# A nanobody against restriction endonuclease subunit M

The starting design was a 122-residue nanobody set against a surface made largely of loops on restriction endonuclease subunit M from Gammaproteobacteria. All structures and binding changes described here were predicted by computation, not observed.

Target sequence: MNIKKLSEIMEVRAGHTFRGKAEDGSRNDGYKVVQIKDIREGGVDFSTLPFAAVELGKAKNILHSDDILIPLRGNRIEAALITLPNELPVITTNQIAILSAPRADVKSAYICWYLNSNEGRSQISRLKVGSVISNIGLKDLSNLPVPLPNLHTQIKIAKAYKNWISQKKILESLTNNGEKILDTFCTKLLREDP

Starting nanobody: QVQLVESGGGSAQPGGSLRLSCAVSGSTDNINRMGWFRQAPGKQRELVARIFRRSGMINYADSVKGRFTISRDNGWNTVYLQSNSLKPEDSAVYYCNVQVYDESDQDLDDYWGQGTQVTVSS

The predicted pose of the binder on its target:
Amino acid sequence: MNIKKLSEIMEVRAGHTFRGKAEDGSRNDGYKVVQIKDIREGGVDFSTLPFAAVELGKAKNILHSDDILIPLRGNRIEAALITLPNELPVITTNQIAILSAPRADVKSAYICWYLNSNEGRSQISRLKVGSVISNIGLKDLSNLPVPLPNLHTQIKIAKAYKNWISQKKILESLTNNGEKILDTFCTKLLREDP
Amino acid sequence: QVQLVESGGGSAQPGGSLRLSCAVSGSTDNINRMGWFRQAPGKQRELVARIFRRSGMINYADSVKGRFTISRDNGWNTVYLQSNSLKPEDSAVYYCNVQVYDESDQDLDDYWGQGTQVTVSS
Repeated sequence: MNIKKLSEIMEVRAGHTFRGKAEDGSRNDGYKVVQIKDIREGGVDFSTLPFAAVELGKAKNILHSDDILIPLRGNRIEAALITLPNELPVITTNQIAILSAPRADVKSAYICWYLNSNEGRSQISRLKVGSVISNIGLKDLSNLPVPLPNLHTQIKIAKAYKNWISQKKILESLTNNGEKILDTFCTKLLREDP
Repeated sequence: QVQLVESGGGSAQPGGSLRLSCAVSGSTDNINRMGWFRQAPGKQRELVARIFRRSGMINYADSVKGRFTISRDNGWNTVYLQSNSLKPEDSAVYYCNVQVYDESDQDLDDYWGQGTQVTVSS
């Protein structure tokens, strides 16, 4: 099994550098922006993304489906595999790395799984500097050692990972629905008590 | 639910040109990217050129930059590879690749053609 630097198998870039706040609630057009808070459970919630505080045409590194986003800051580093739901342009901030343009023998979903795996998280933890501030340099992330099995193995792992992420979303929905049903039912019983 | 048919392969002299075409049938509305890969005997399949729908970004392998050009029609029904200044090292089976969002499994799927042989005489 070969070990490769992340930069040898994917392009590694930071998102857009904002002068101030990344989002602009007064805008109704332009880029949507992904921030660290929007990365959850190996994915991004696109339904409530705000517009970016940058004019259309003024940002670089527009996201594509099959890109991976990984935070460069924070105690919980969680990578997200991007599948864009529509044609609206989406960017991210310089606190998040964009992994894109994989080699032909690399599946993005496999890389995303690895980054979120126990081994991947352990390797990422070795890149963190300082005891109080959890930060990862883009250059250090670019040099992250990644095991690269043959493409057949990557496809098997990618399929298992994607299936689990889909199952996880279903379980979350069932949990949320159950909580809503319980609250509604029990509240009705309380209010109907003579 | 995409089918790919490559054409335009064949033999060339060093310094010659070939134009490869890949016809894409089925739903093309959800294409994320299209490209060309190649595989020489005993070697791994490698990227030659790739174009992304959303941004128009193009990737070329270093070995073909300045010699090969990827393009597509406006409807994303055909992707082309104009291969100029051919070298014996360019001899390989060339594969068309299309990555499509599949609504049925809500995932990105890669589709591959059967390949077309390019042979550049030594």

Residues are numbered sequentially along each chain, without an antibody numbering scheme. The nanobody's three binding loops converged on the target's H64, S65 and D66. CDR1 met S65 and D66, CDR2 gathered around H64 and reached the target's L84–L88 loop, and CDR3 touched S65, D66, T83, K107 and K162. Framework residue F37 rested against the target's A104. Each round mutated the best design so far, the incumbent, and was judged against it.

## CDR1 and CDR2 around the target's H64–D66 stretch

When R33S was made in round 1, predicted binding went down. In CDR1, R33 had formed a salt bridge with the target's D66, which a short, neutral serine could not reproduce. The variant could not be placed reliably, so loss of that charge pair was only a plausible explanation. The starting design remained the incumbent.

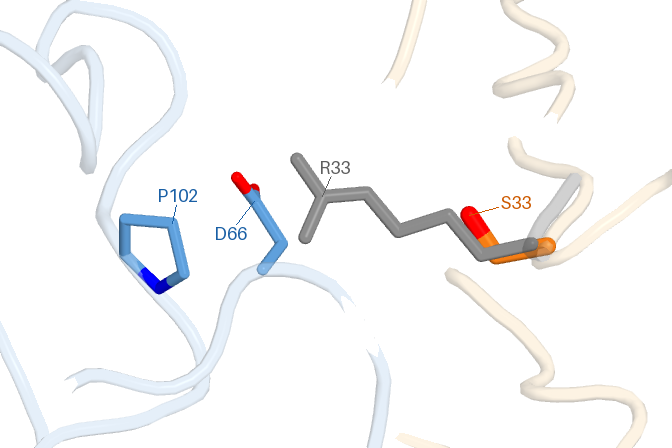
R33S near the target's D66 and P102, with the variant laid onto the earlier design's pose, the old side chain gray, the new one orange and target residues blue. Each close-up shows one of several predicted models, with close polar atoms joined by dashes; the text goes by what most predictions agree on, which may be fewer bonds.

In round 2, F52Y amounted to a large predicted gain for binding and became the incumbent. Both phenylalanine and tyrosine lay against the target's H64 from this CDR2 position. An aromatic ring suits the flat face of histidine, but the added hydroxyl made no identified hydrogen bond to the target, so the contacts left the gain unexplained.

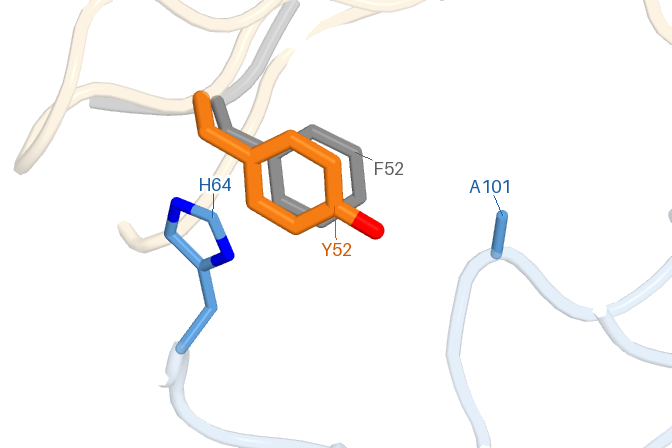
F52Y with the target's H64 and A101.

With R54W/S55Y in round 3, modelled binding weakened sharply, and the pair was dropped. Binder R54 had touched the target's L84 and hydrogen-bonded to the backbone of P85 and L88, whereas tryptophan merely leaned on E87. Binder S55 had touched and hydrogen-bonded to the target's H64. Tyrosine left H64 for I62 and the E87–P89 stretch, where it made backbone hydrogen bonds. The new contacts apparently did not repay the old, although neither mutation could be blamed alone.

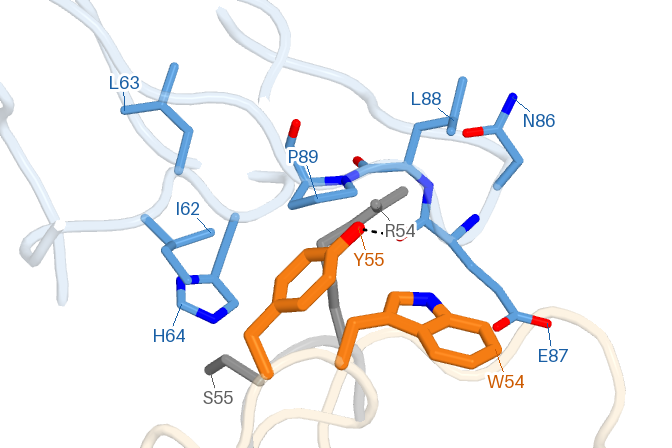
R54W/S55Y with the target's I62–H64 and N86–P89.

Given S55N in round 4, the model expected diminished binding, and serine stayed. Asparagine preserved the hydrogen bond to the target's H64 but lost the close packing, and contacts gained elsewhere did not compensate. The position seemed to require a snug fit as well as a polar group.

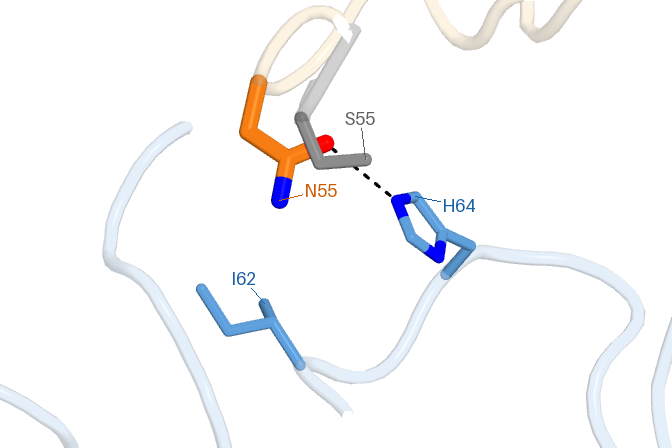
S55N beside the target's I62 and H64.

When Y52L was introduced in round 5, predicted binding fell steeply. Y52 had rested on the target's H64, while the leucine variant yielded no trustworthy placement. Since phenylalanine had also made that contact, a flat ring probably mattered beyond simple hydrophobicity. Tyrosine was retained.

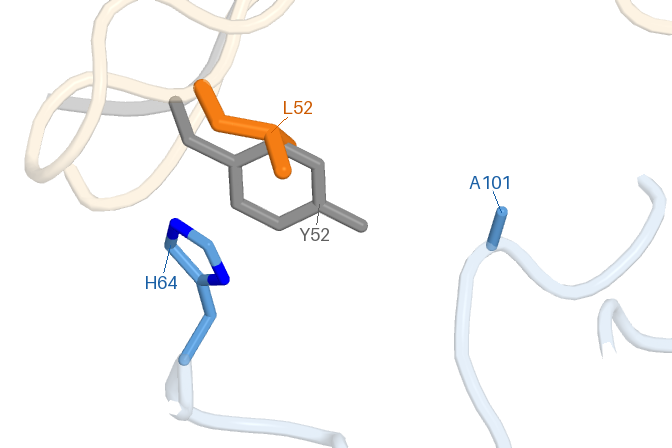
Y52L with the target's H64 and A101.

In round 6, R54Q/S55T registered as a gain in computed binding, and both mutations joined the incumbent. Glutamine hydrogen-bonded to the backbone of the target's N86 and L88, where arginine had bonded to P85 and L88. Threonine kept both of serine's interactions with the target's H64 while adding a methyl group. Elsewhere, CDR3 gained polar contacts with the target's K107 and K162, and binder R50 lost its hydrogen bond to the backbone of P102. Modest polar side chains appeared to suit this site, but the credit could not be divided.

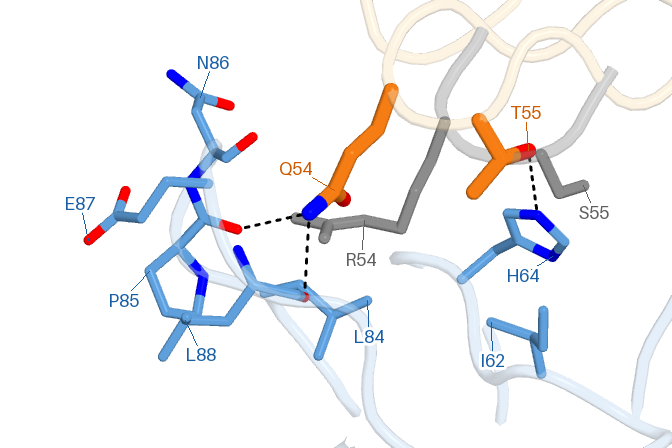
R54Q/S55T among the target's I62, H64 and L84–L88.

With R50I in round 7, predicted binding weakened greatly, and the mutation was discarded. R50 in CDR2 had by then only grazed the target's A101 and P102. Isoleucine made no lasting contact, and binder R33 lost its packing against the target's D66. Arginine may have supported neighboring side chains, since its own contacts seemed too slight to explain the loss.

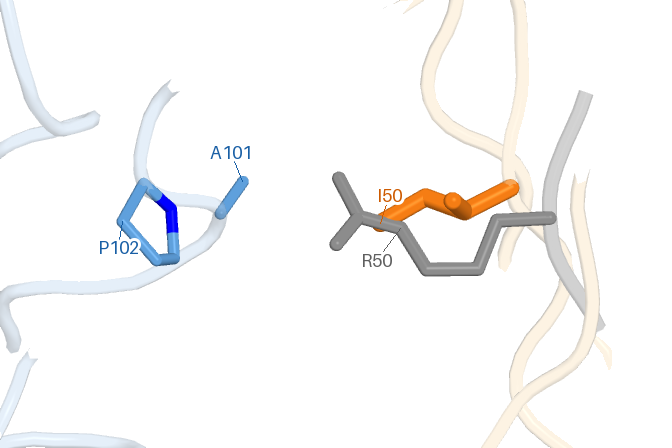
R50I near the target's A101 and P102.

## CDR3 and the base of CDR2

Given Q99H in round 8, the expectation was for reduced binding, and the incumbent stood. In CDR3, Q99 had both touched and hydrogen-bonded to the target's D66. Histidine kept only the touch, and binder Q54 also lost its bond to the target's N86 backbone. A flexible amide was probably better able than a rigid ring to aim a donor at the carboxylate.

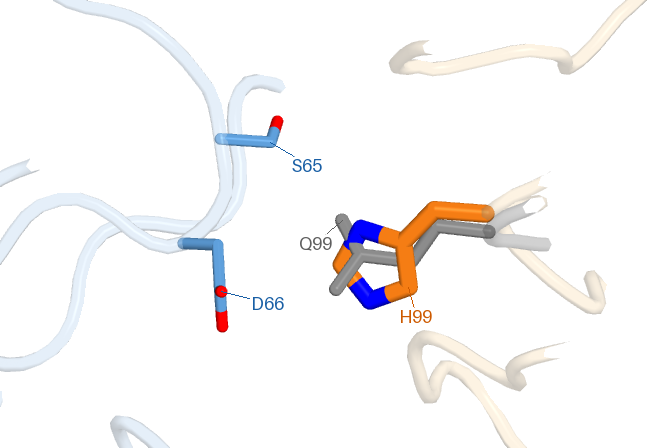
Q99H with the target's S65 and D66.

When Q99F was made in round 9, modelled binding dropped markedly, so glutamine again stayed. Phenylalanine could not donate the hydrogen bond and scarcely reached the target's D66. The nanobody shifted, gaining some polar contacts but losing those from its N32, Q106 and D107 to the target's S65, K162 and K107, respectively. Together with histidine, this suggested that D66 favored a well-placed donor here.

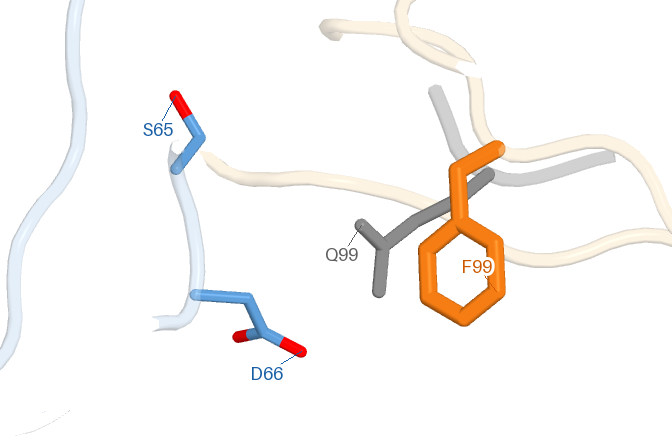
Q99F with the target's S65 and D66.

In round 10, Y101N counted as a predicted loss for binding and was set aside. The CDR3 tyrosine had lain against the target's T83, which the smaller asparagine only brushed. The reach and surface of the ring were the likely missing features.

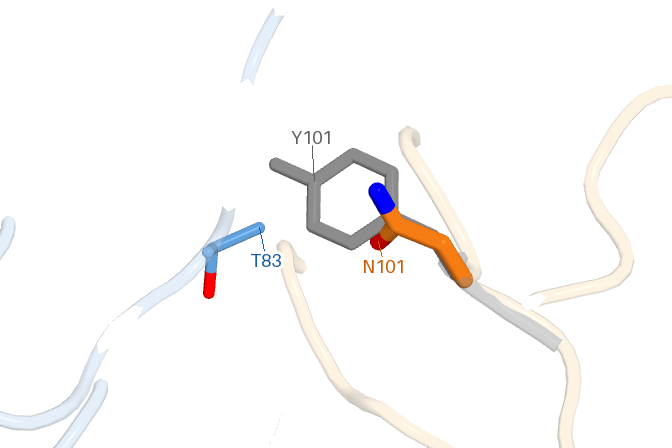
Y101N beside the target's T83.

With R50K in round 11, computed binding weakened severely, and arginine was kept. Lysine preserved the positive charge near the target's A101 and P102, yet the complex could not be modelled with confidence. Alongside isoleucine, this pointed to arginine's length or flat guanidinium group, though its faint contacts did not establish why.

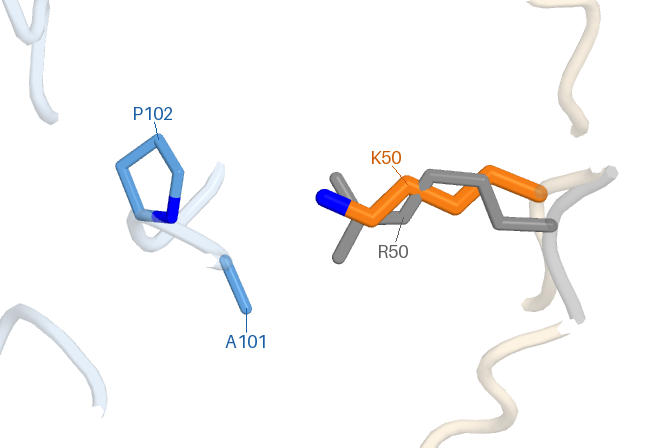
R50K near the target's A101 and P102.

Given L108W in round 12, the model expected greatly improved binding, and the variant became the incumbent. The CDR3 leucine had covered the target's S65 and D66 and bonded through its backbone to K107. Tryptophan kept these contacts and extended to the target's T83, adding packing and a hydrogen bond. A broad indole with an NH donor plausibly suited this partly polar patch.

The surroundings adjusted too. Binder Q106 gained a hydrogen bond to the target's S166, and binder D109 a salt bridge with K107. Against that, binder D107 came near the like-charged D66 of the target, R33 lost its packing on that same aspartate, and Q54 lost its bond to the target's N86.

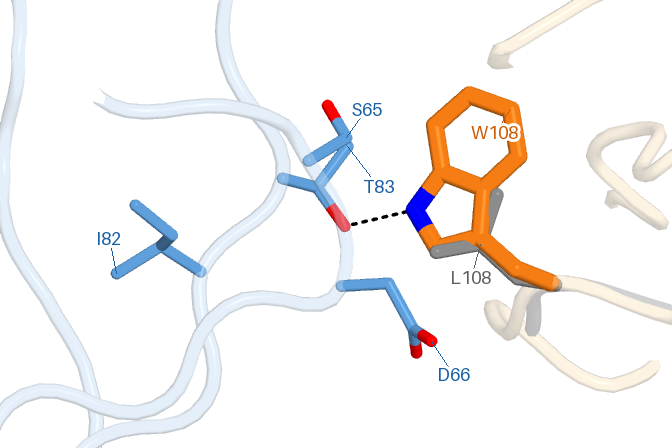
L108W with the target's S65, D66, I82 and T83.

When Q106S/W108L was introduced in round 13, predicted binding went far down, and the pair was rejected. Serine kept the backbone hydrogen bond to the target's K162 but lost glutamine's bond to S166. Leucine gave up the target's T83, and the salt bridge from binder D109 to K107 disappeared. Undoing the previous round's mutation probably accounted for much of the loss, leaving serine's share uncertain.

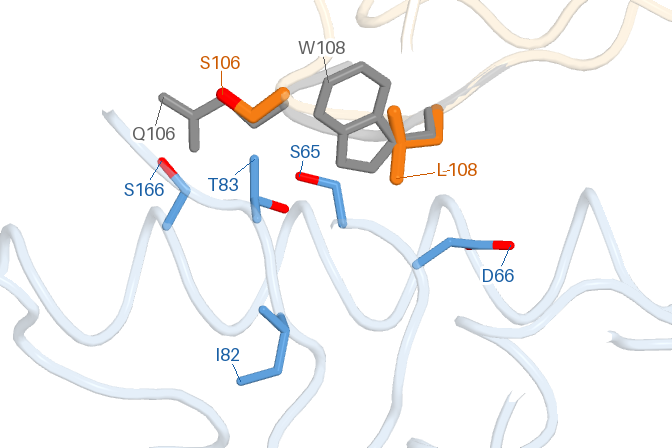
Q106S/W108L with the target's S65, D66, I82, T83 and S166.

## The center and edges of the interface

In round 14, N32L/Y52D represented a large loss in modelled binding and was not carried forward. N32 in CDR1 had touched the target's S65 and hydrogen-bonded to its backbone, and Y52 had rested on H64. No dependable arrangement emerged for the variant. Leucine lacked the amide and aspartate lacked the ring, so either could have been responsible.

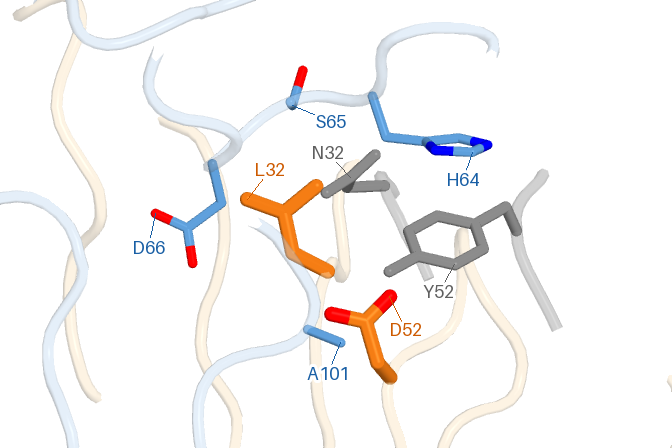
N32L/Y52D with the target's H64, S65, D66 and A101.

With Q106Y in round 15, predicted binding held about steady, and the incumbent was unchanged. Tyrosine replaced the hydrogen bond to the target's S166 with packing, while binder D105 gained contact with the target's K159. The bond to the target's K162 survived, as it had with serine, because it came from the binder's backbone. This edge of the interface seemed to allow either kind of contact with S166.

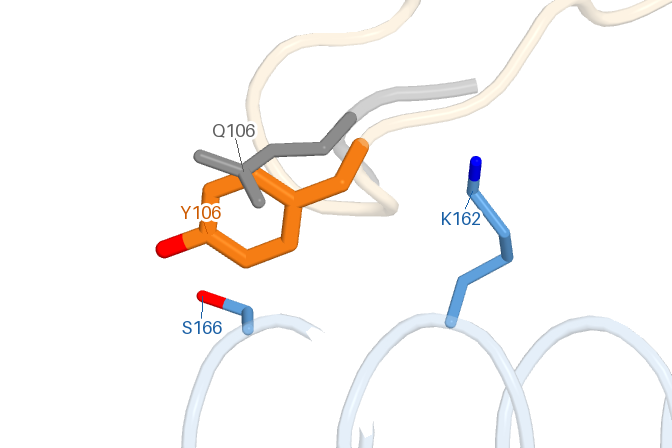
Q106Y beside the target's K162 and S166.

Given Q54I in round 16, the model expected essentially unaltered binding, and glutamine stayed. Isoleucine exchanged hydrogen bonds to the backbone of the target's P85 and L88 for packing against E87. Those bonds were therefore probably replaceable, perhaps because water could satisfy the loop about as well.

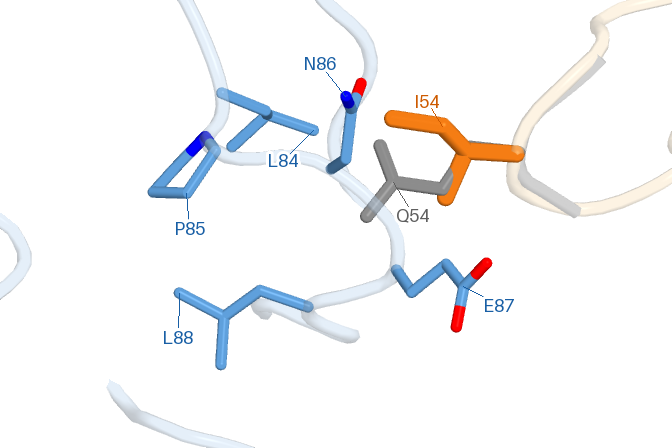
Q54I along the target's L84–L88 loop.

When M57Q/W108L was made in round 17, computed binding declined, and the incumbent was retained. In CDR2, glutamine lay against the target's H64 as methionine had. Leucine again lost the target's T83, and the links from binder Q106 and D109 to S166 and K107 also vanished. The missing tryptophan was the likelier cause, but M57Q was never tested alone.

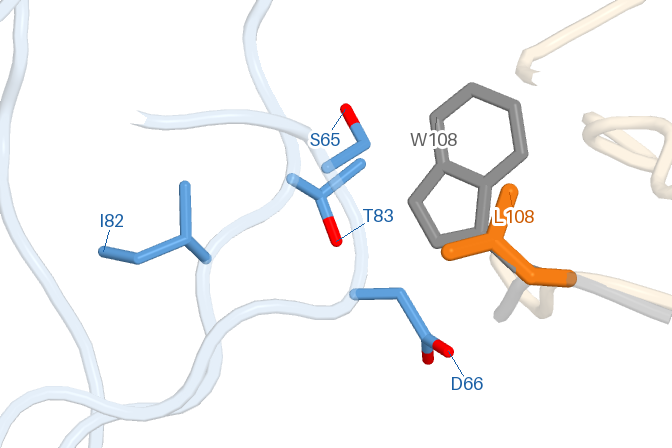
W108L with the target's S65, D66, I82 and T83.

In round 18, Q54M/D107E came out as a predicted loss for binding and was dropped. Methionine traded backbone hydrogen bonds for contact with the target's L84. Binder D107 had formed a salt bridge with the target's K107 and touched K162, despite lying near D66. The longer glutamate only skimmed the target's A158, K159 and K162, and binder Q106 lost its bond to S166. The earlier tolerance of isoleucine at position 54 cast suspicion on D107E, without isolating it.

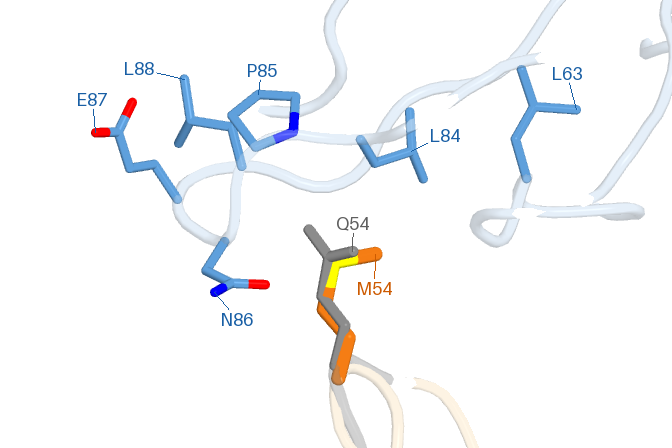
Q54M along the target's L84–L88 loop and near L63.

## The interface as a whole

The best design was the incumbent from round 12, carrying F52Y/R54Q/S55T/L108W. It was predicted to bind far better than the start, and its interface was modelled with confidence.

Final nanobody: QVQLVESGGGSAQPGGSLRLSCAVSGSTDNINRMGWFRQAPGKQRELVARIYRQTGMINYADSVKGRFTISRDNGWNTVYLQSNSLKPEDSAVYYCNVQVYDESDQDWDDYWGQGTQVTVSS

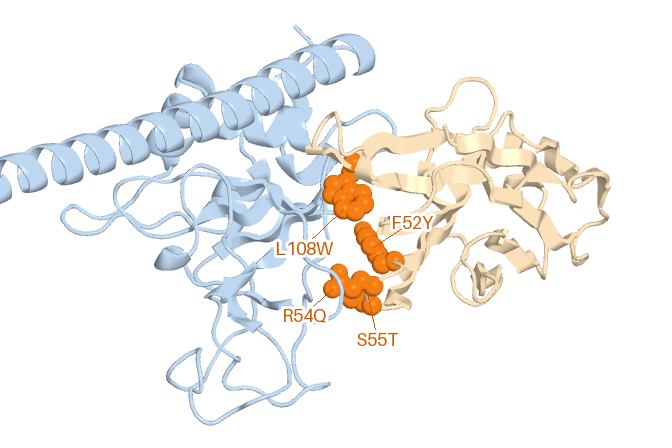
The whole final complex, with the target pale blue, the binder pale orange and side chains that differ from the start shown as orange spheres.

The predictions favored a binder centered on the target's H64–D66 stretch. H64 was best served by an aromatic ring at binder position 52, preferably tyrosine, and a small hydroxyl-bearing residue at 55. D66 favored arginine at binder position 33 and glutamine at 99, while tryptophan at 108 spanned the target's S65, D66 and T83. Binder R50 and Y101 were preferred over the replacements tried, although neither was a prominent contact in the final complex. Binder N32 bonded to the target's S65, and D107 and D109 paired with its K107, but none was tested alone.

Binder positions 54 and 106 offered more freedom, accepting isoleucine and tyrosine, respectively, with little predicted change. The predictions argued against removing the rings at 52, 101 or 108, placing a ring at 99, crowding 54 and 55 with aromatics, or treating lysine as a substitute for arginine at 50.